# Reading a Helical Minibinder on an Arginine-Rich Phage Protein

The target is a putative phage morphogenesis protein of the HK97-gp10 family, from an unclassified *Brevundimonas*; the chain shown may be one domain of it. The binder is a minibinder of 91 residues. Every structure and every binding outcome described here comes from computation, not from an experiment, so each is a prediction.

Target sequence: MAFKNRDRLRRRLKAIPVEVRKAVRTQMRANGHELAEMQRRLVPIDEMDLHDSIKSKDVSNSTRIAVRNTAGGSRAKHARWVEFGTSSRAAEPARQNKNFRRTKVMTKAKTAHTGMAAKPFFWPSYRALRRKMKRRTSTAARKAIRSIFK

Starting design: MSEEEKKKKEKLKGFKKRFKSLLKLRKDIKEELEEEPDDYELEPWDIVVKIMVKFLKPKFYDFIEKNPEFVEKGKEMKDLFDEFEKEEKKQ

The two are predicted to dock like this:
Amino acid sequence: MAFKNRDRLRRRLKAIPVEVRKAVRTQMRANGHELAEMQRRLVPIDEMDLHDSIKSKDVSNSTRIAVRNTAGGSRAKHARWVEFGTSSRAAEPARQNKNFRRTKVMTKAKTAHTGMAAKPFFWPSYRALRRKMKRRTSTAARKAIRSIFK
Amino acid sequence: MSEEEKKKKEKLKGFKKRFKSLLKLRKDIKEELEEEPDDYELEPWDIVVKIMVKFLKPKFYDFIEKNPEFVEKGKEMKDLFDEFEKEEKKQ
């Protein structure tokens, strides 16, 4: 669904002068590197493979200008679990077993299990830097636009 | 028609073309952001379009001020700028 509108949108990005597109791309790359640095800083100290797996990559091509930050990889495939934690098993109440209607037989209540607690690093870093990245991108765009509009 | 007048007509046409292209891009950005409001790939371009229009508008009016014979031909552009600003205030 969003895929087909994205293709038209990306083709229409040519309405923006190349000088402005380049300036925004350069700033997006710088933003991605700063974000990756903060993401690494927030990774739990005992997760060095995850820390080292954090990358910021310029994935731009002829129809797309984008920078992608990622965490995980062959040595740190558990990045999602560190960020969001693992599910705990919810306690289930005892219930009457329907096969024994004349006697009150209850199924045993299930105890909750604690999963791995979330130690978020990826999205909190983005939320912390979002305003700064937006401001710097606006500044870069404004400078480039001013230079072409003299 | 003189060479100078032809050149001025082409400049007016260029303003119209650029602005209309920015409006089409903005419409596509808004449609995508209605579906995914926090799309950080698209936010920079929404910002860029707004800035581009903000710079384009005074350049267009300066052109019209210096070439008052194009006031009537420029009325469509004035209406489009007014519409754009009206939509910005609705957000």

The starting design lays two helices, joined by a loop, against a mostly helical surface of the target. That surface mixes many arginines with nonpolar patches, and the binder's contacts follow the same division.

On helix 1, the binder's Leu25 packs on the target's Arg12, Leu13 and Ile16, while Asp28 forms salt bridges with the target's Arg8 and Arg12. Glu31 and Glu32 pair with the target's Arg8 and Arg6. In the loop, Asp38 reaches the target's Arg130, and both Asp39 and Glu41 reach Arg6. On helix 2, Glu43 pairs with the target's Arg130, Trp45 fills a mostly nonpolar area around Leu13, Ile16, Val24 and Ile65, and Ile51, Met52, Phe55 and Leu56 line up along the target's last helix, near Ile145 and Phe149.

Each trial below changes one or two binder residues in the running best, which at the outset is this starting design.

## 1. Lys24Glu with Asp39Trp

Trial 1 carries two mutations, Lys24Glu on helix 1 and Asp39Trp in the loop. The double mutant is much less likely to bind, by the model, and the starting design remains the running best.

Lys24 packs on the target's Arg12, and its backbone hydrogen-bonds to that residue; Glu24 keeps only a slight touch. Asp39 gives up its salt bridge with the target's Arg6, and Trp39 packs on the target's Trp123 instead. A likely factor is the loss of a negative charge beside Arg6, though the pair cannot show which mutation matters more.

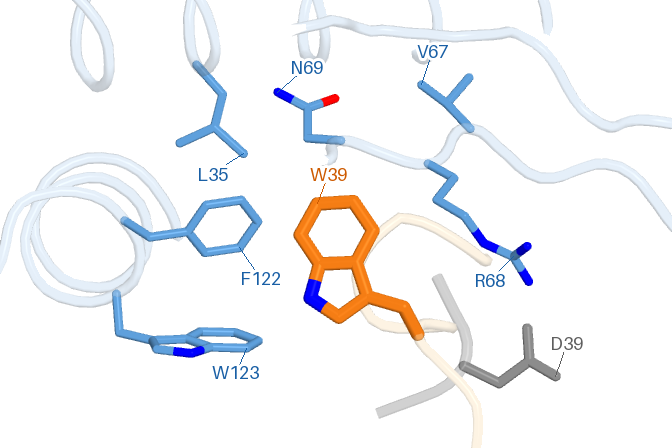
Asp39Trp in close-up, with the old side chain gray, the new one orange and target residues including Arg68, Phe122 and Trp123 blue; the old binder is laid onto the new pose. Each close-up shows one of several predicted models, with close polar atoms joined by dashes; only those that persist from model to model count as bonds in the text.

## 2. Glu32Ile with Glu43Val

Trial 2 replaces two acids with nonpolar residues: Glu32Ile on helix 1 and Glu43Val at the start of helix 2. By the model this variant is less likely to bind than the starting design, which stays in place.

Glu32 loses its salt bridge with the target's Arg6, and Ile32 packs on Asn5 and Leu9. Glu43 loses its salt bridge with Arg130, and Val43 packs on the target's Val24 and Met28. The binder also shifts, and the Lys24 backbone hydrogen bond to Arg12 disappears. The new nonpolar contacts perhaps fail to repay the two lost charge pairs, but the shares of the two mutations stay unknown.

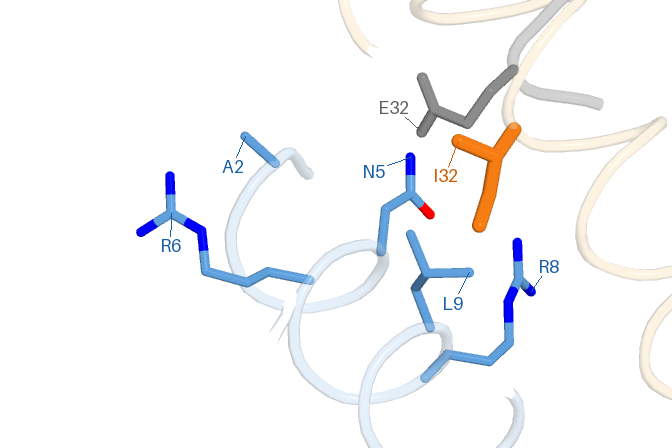
Glu32Ile in close-up, with the target's Asn5, Arg6 and Leu9 among the residues drawn.

## 3. Asp39Phe

Trial 3 makes a single mutation in the loop, Asp39Phe. It leaves the binder much less likely to bind, by the model, and the starting design is still the running best.

Asp39 forms a salt bridge with the target's Arg6. With Phe39 the model no longer settles on a dependable way to dock, so there are no new contacts to interpret. Phenylalanine has no charge to offer Arg6, which plausibly contributes to the drop.

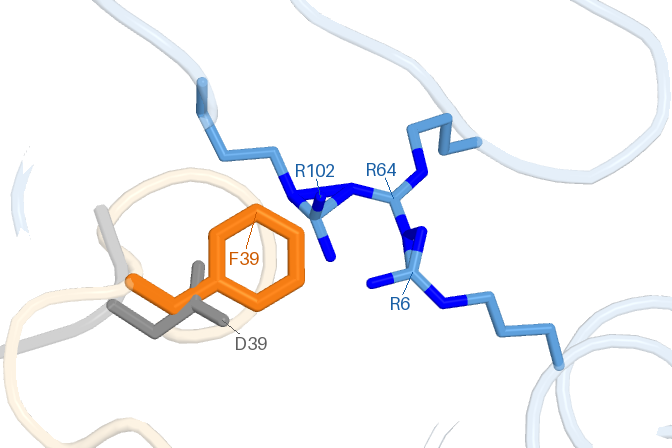
Asp39Phe in close-up, with the target's Arg6, Arg64 and Arg102.

## 4. Glu43Ile

Trial 4 tests Glu43Ile alone. The model rates the variant much less likely to bind, and the starting design is kept.

Glu43 pairs with the target's Arg130. Ile43 instead packs on the target's Met28 and Ile65, and the whole binder shifts. Some contacts appear, such as a hydrogen bond from Glu35 to the target's Asn5, while others go, including the Lys24 backbone hydrogen bond to Arg12 and the packing of Tyr40 on Tyr126. Here the effect belongs to position 43 itself: nonpolar contact seems a poor substitute for a negative charge in this basic setting.

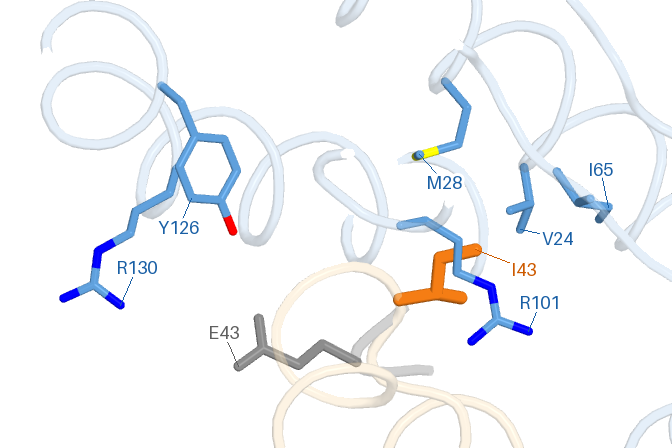
Glu43Ile in close-up, with the target's Met28, Ile65 and Arg130 among the residues drawn.

## 5. Asp39Tyr

Trial 5 returns to the loop with Asp39Tyr. This variant too is much less likely to bind, by the model, so the starting design carries on.

The salt bridge with the target's Arg6 is lost, and Tyr39 packs on the target's Arg68 and Thr70. The binder shifts: neighboring Tyr40 now packs on the target's Phe122 and Trp123, while Trp45 loses Val24 and Phe55 loses Arg146. Tyrosine is polar at its tip but uncharged, so, as with the other aromatic residues tried here, the missing negative charge is a reasonable suspect.

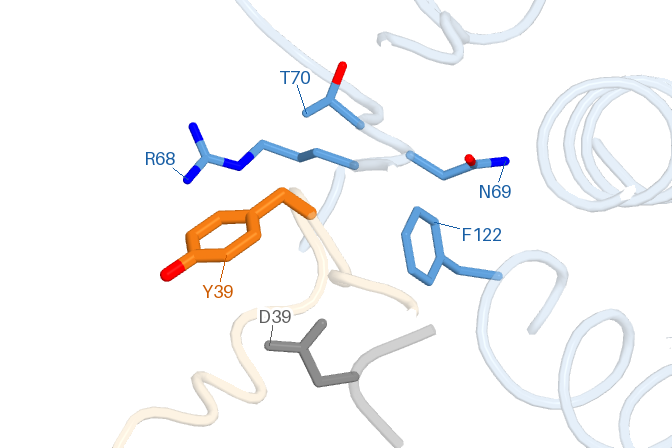
Asp39Tyr in close-up, with the target's Arg68, Thr70 and Phe122 among the residues drawn; the old binder is laid onto the new pose.

## 6. Ser21Thr with Leu25Phe

Trial 6 combines two helix 1 mutations, Ser21Thr and Leu25Phe. Together they make binding much less likely, by the model, and the running best is unchanged.

Ser21 only grazes the target's Ala15, whereas Leu25 packs on Arg12, Leu13 and Ile16. The variant gives no reliable docked arrangement. Phenylalanine is bulkier than leucine and may not fit the same space, but Ser21Thr came along with it, so the cause is not isolated.

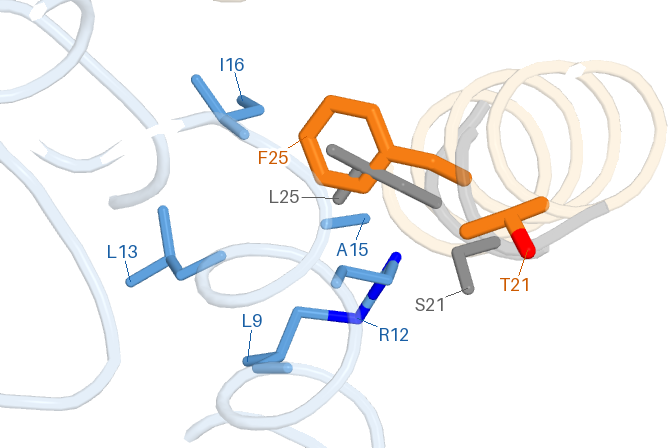
Ser21Thr and Leu25Phe in close-up, with the target's Arg12, Leu13, Ala15 and Ile16 among the residues drawn.

## 7. Glu32Ala with Ile51Leu

Trial 7 pairs Glu32Ala on helix 1 with Ile51Leu on helix 2. The double mutant is more likely to bind, by the model, and becomes the running best with both mutations carried forward.

Glu32 gives up its salt bridge with the target's Arg6, and the small Ala32 merely brushes Leu9. Leu51 keeps the packing on the target's Arg142 and Ile145 but drops Ser138. Elsewhere, Leu25 gains packing on the target's Leu9, while Glu31 loses its salt bridge with Arg8. On balance these contacts do not explain the gain, and neither mutation can claim it alone.

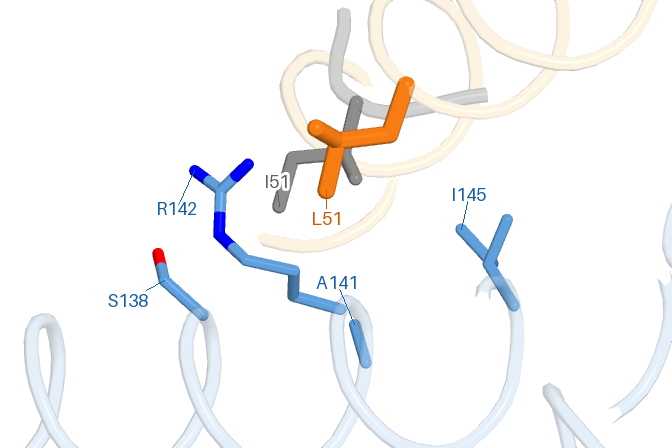
Ile51Leu in close-up, with the target's Ser138, Ala141, Arg142 and Ile145.

## 8. Lys24Arg with Ile47Phe

Trial 8 adds Lys24Arg on helix 1 and Ile47Phe on helix 2 to the new running best. The model sees the variant as about as likely to bind as before, so the running best is retained.

Arg24 still packs on the target's Arg12, one positive charge close to another. Phe47 still packs on the target's Ser138, as Ile47 does, and Met52 gains contact with Ile16. Charge at position 24 and nonpolar character at position 47 are both conserved, which fits the small effect, although opposing effects could also cancel within the pair.

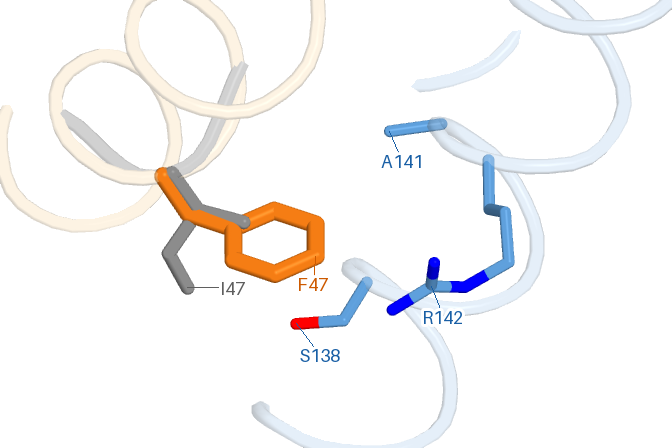
Ile47Phe in close-up, with the target's Ser138, Ala141 and Arg142.

## 9. Leu22Gln

Trial 9 makes one helix 1 mutation, Leu22Gln. The variant is much less likely to bind, by the model, and is not carried forward.

Leu22 lies only lightly against the target's Ala15 and Ile16. With Gln22, the model finds no docked arrangement it can trust. A polar side chain is a poor match for these nonpolar neighbors, but so light a contact does not by itself account for so large a drop.

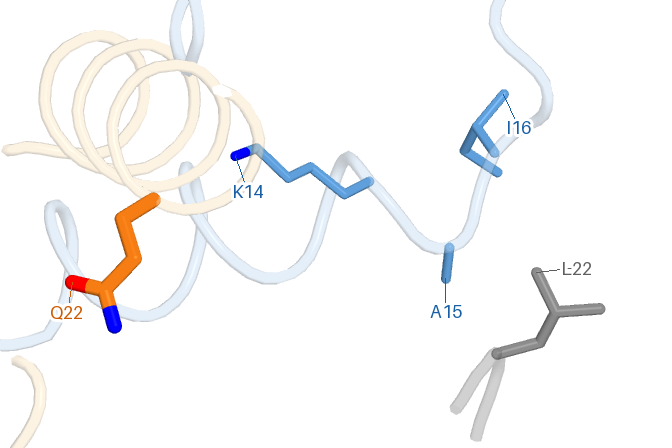
Leu22Gln in close-up, with the target's Lys14, Ala15 and Ile16; the variant is laid onto the earlier design's pose.

## 10. Leu25Met

Trial 10 tests Leu25Met by itself. It is less likely to bind, by the model, and the running best from trial 7 stands.

In that design, Leu25 packs on the target's Leu9, Arg12, Leu13 and Ile16. Met25 keeps the last three but loses Leu9, and Lys24 now sits close to the like-charged Arg12. Both side chains are nonpolar, so the mismatch is subtle; the lost contact with Leu9 may be part of it.

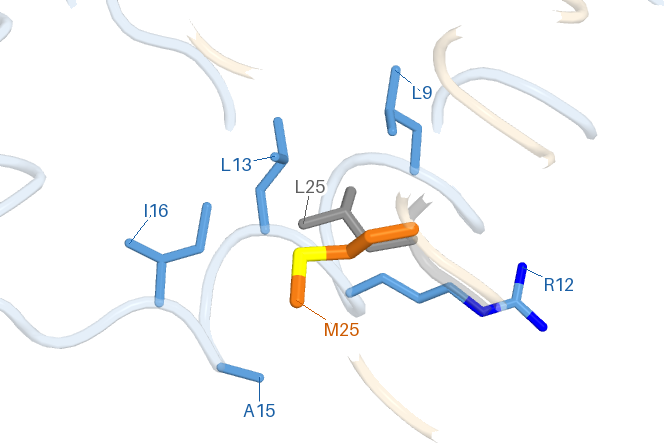
Leu25Met in close-up, with the target's Leu9, Arg12, Leu13 and Ile16 among the residues drawn.

## 11. Asp39Phe with Leu56Ile

Trial 11 places Asp39Phe, seen earlier in the starting design, alongside Leu56Ile on helix 2. The result is a binder much less likely to bind, by the model, and the running best does not change.

Asp39 still pairs with the target's Arg6 in the running best, while Leu56 lightly touches Phe149. The double mutant has no dependable docked arrangement. Losing the charge opposite Arg6 again offers a plausible reason, and the result says little about Leu56Ile on its own.

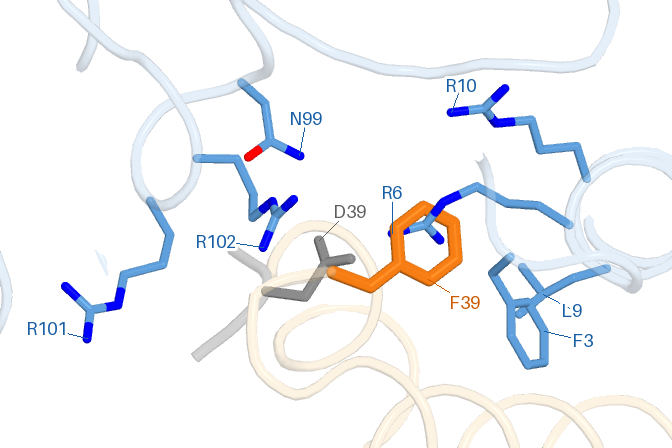
Asp39Phe in close-up, with the target's Arg6, Arg10 and Arg102 among the residues drawn; the variant is laid onto the earlier design's pose.

## 12. Ile29Leu

Trial 12 makes a single helix 1 mutation, Ile29Leu. The model finds it more likely to bind, and it joins Glu32Ala and Ile51Leu in the running best.

Position 29 packs on the target's Leu9 both before and after. Around it, Leu22 gains packing on the target's Ala15, and Val48 loses Val20. Isoleucine and leucine are equally nonpolar and the same size, differing in shape, so the benefit belongs to this mutation but the contacts do not reveal its source.

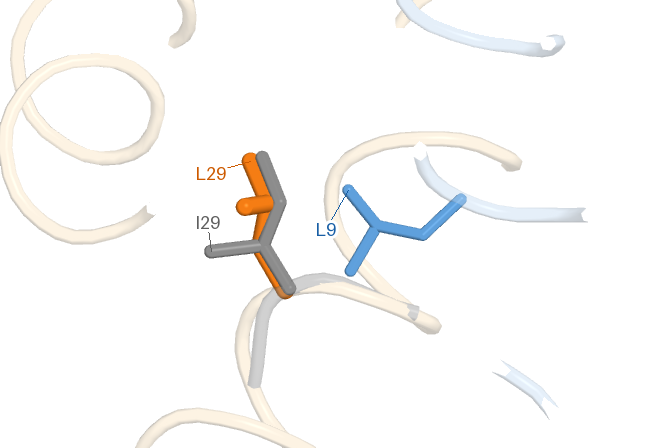
Ile29Leu in close-up, with the target's Leu9.

## 13. Leu25Phe with Leu42Glu

Trial 13 joins Leu25Phe on helix 1 to Leu42Glu on helix 2. The model makes this pair much less likely to bind, and the running best holds.

Phe25 keeps the target's Arg12, Leu13 and Ile16 but loses Leu9. Leu42 packs on the target's Arg6 and Leu9, whereas Glu42 holds no lasting contact. The binder shifts, and although Glu31 gains a salt bridge with the target's Arg8, Leu29 loses Leu9. One reading is that the nonpolar grip around Leu9 weakens, with the share of each mutation unresolved.

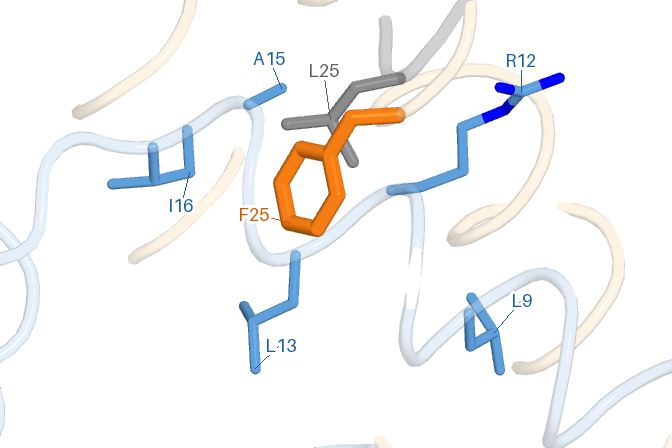
Leu25Phe in close-up, with the target's Leu9, Arg12, Leu13 and Ile16 among the residues drawn.

## 14. Leu29Ala with Glu43Leu

Trial 14 changes Leu29Ala on helix 1 and Glu43Leu on helix 2. This combination is much less likely to bind, by the model, and is set aside.

In the running best, Leu29 packs on the target's Leu9, and Glu43 now pairs with the target's Lys134. The variant yields no trustworthy docked arrangement. Alanine is too small to replace much of leucine's packing, and leucine cannot pair with Lys134; either loss, or both, could be responsible.

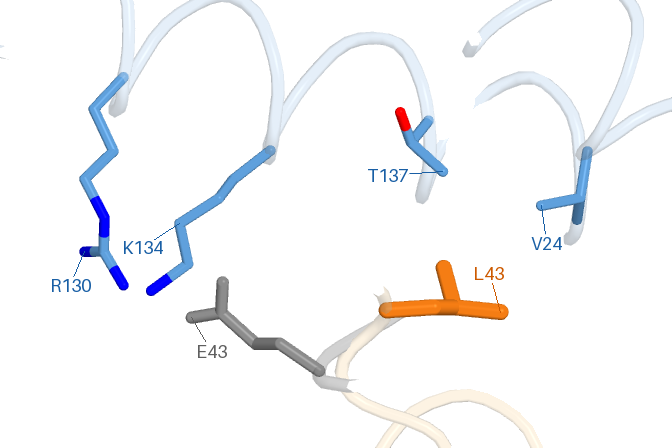
Glu43Leu in close-up, with the target's Val24, Arg130, Lys134 and Thr137; the variant is laid onto the earlier design's pose.

## 15. Asp28Leu with Leu56Trp

Trial 15 brings together Asp28Leu on helix 1 and Leu56Trp on helix 2. It is much less likely to bind, by the model, leaving the running best as it was.

Asp28 forms salt bridges with the target's Arg8 and Arg12; Leu28 only packs on Arg8. Trp56 still packs on the target's Phe149, as Leu56 does. The binder shifts, and Asp38 loses its salt bridge with Arg130. Removing the negative charge between two arginines is a likely contributor, but the larger Trp56 may matter too.

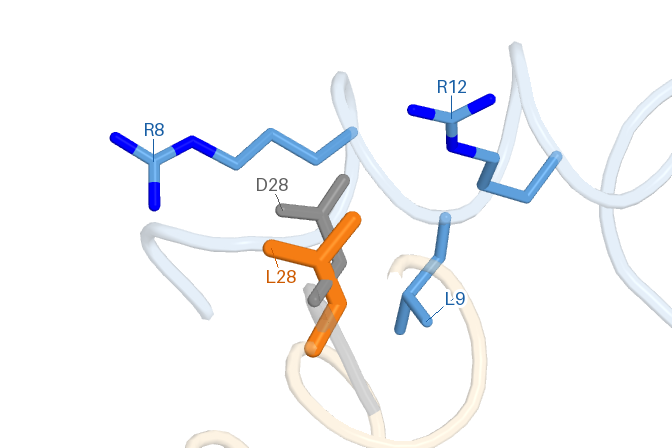
Asp28Leu in close-up, with the target's Arg8, Leu9 and Arg12.

## 16. Phe55His with Leu56Arg

Trial 16 alters neighbors on helix 2, Phe55His and Leu56Arg. The model considers the variant much less likely to bind, and the running best persists.

Phe55 packs on the target's Ile145, Arg146 and Phe149, and Leu56 packs on Phe149. Neither replacement has a docked position that can be relied on. Both are more polar than the residues they replace, and Arg56 brings positive charge to a region that already holds Arg142 and Arg146. That suits the site poorly, though the two effects cannot be separated.

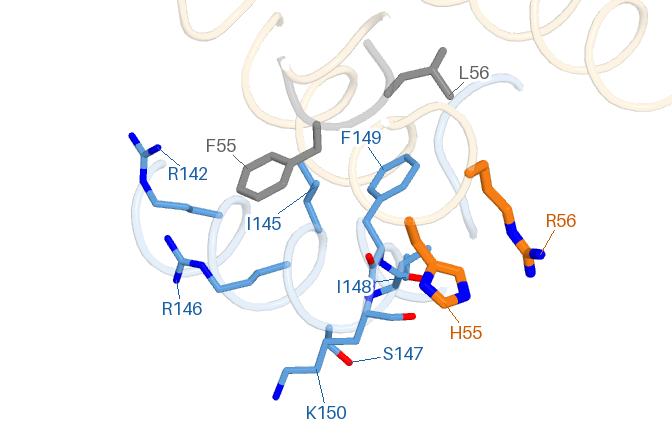
Phe55His and Leu56Arg in close-up, with the target's Ile145, Arg146 and Phe149 among the residues drawn; the variant is laid onto the earlier design's pose.

## 17. Asp28Asn with Glu36Asp

Trial 17 combines Asp28Asn on helix 1 with Glu36Asp in the loop. This double mutant is less likely to bind, by the model, so the running best is kept.

Asn28 makes a hydrogen bond to the target's Arg12, but both salt bridges, to Arg8 and Arg12, are gone. Glu36 has just a faint contact with the target's Lys98, and Asp36 has none that lasts. Leu25 also loses Leu9. Asparagine is close to aspartate in size but lacks its charge, which probably matters here, with Glu36Asp as a possible accomplice.

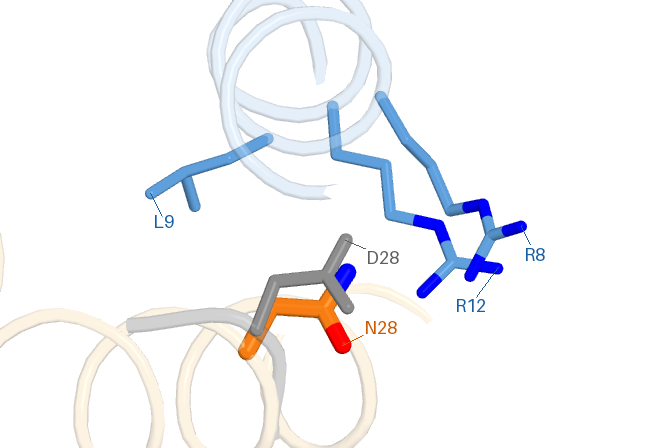
Asp28Asn in close-up, with the target's Arg8, Leu9 and Arg12.

## The design that remains

The overall best is the design from trial 12, which differs from the start by Ile29Leu, Glu32Ala and Ile51Leu. By the model it is much more likely to bind than the starting design.

Final design: MSEEEKKKKEKLKGFKKRFKSLLKLRKDLKEALEEEPDDYELEPWDIVVKLMVKFLKPKFYDFIEKNPEFVEKGKEMKDLFDEFEKEEKKQ

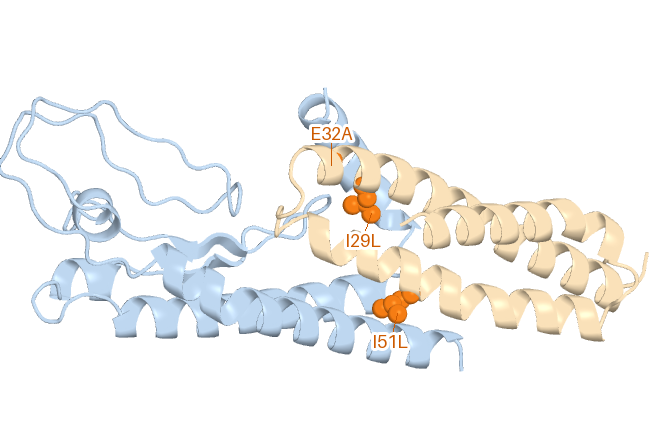
The whole final complex, with the target pale blue, the binder pale orange and the side chains that differ from the start shown as orange spheres.

## What this target wants from a binder

The predictions favor negative charge where the target is basic. Asp39, opposite the target's Arg6, is the clearest case: phenylalanine and tyrosine each fare much worse alone, and tryptophan does so in a pair. Glu43, near Arg130 and Lys134, also looks important, since isoleucine alone is much worse and valine and leucine do poorly in pairs. Asp28, between Arg8 and Arg12, probably belongs with them, though both of its replacements came with a second mutation. Not every acid is needed: Glu32 gives way to alanine in the final design, in a pair that improves the prediction.

Between the charges, the target favors well-fitted nonpolar side chains. Leucine is preferred to methionine at position 25 and to isoleucine at position 29, and glutamine at position 22 is strongly disfavored. Phenylalanine at 25 appears only in unsuccessful pairs. Along the target's last helix, Phe55 and Leu56 pack near Ile145 and Phe149, and the polar pair tried there does badly. Trp45 and Met52 also make broad nonpolar contacts, but no trial varies them.

The things to avoid, then, are uncharged replacements for Asp39 and Glu43, polar residues in the nonpolar strip, and the assumption that any nonpolar side chain will do. Counting contacts is not enough either: both improvements arrive without a contact pattern that explains them.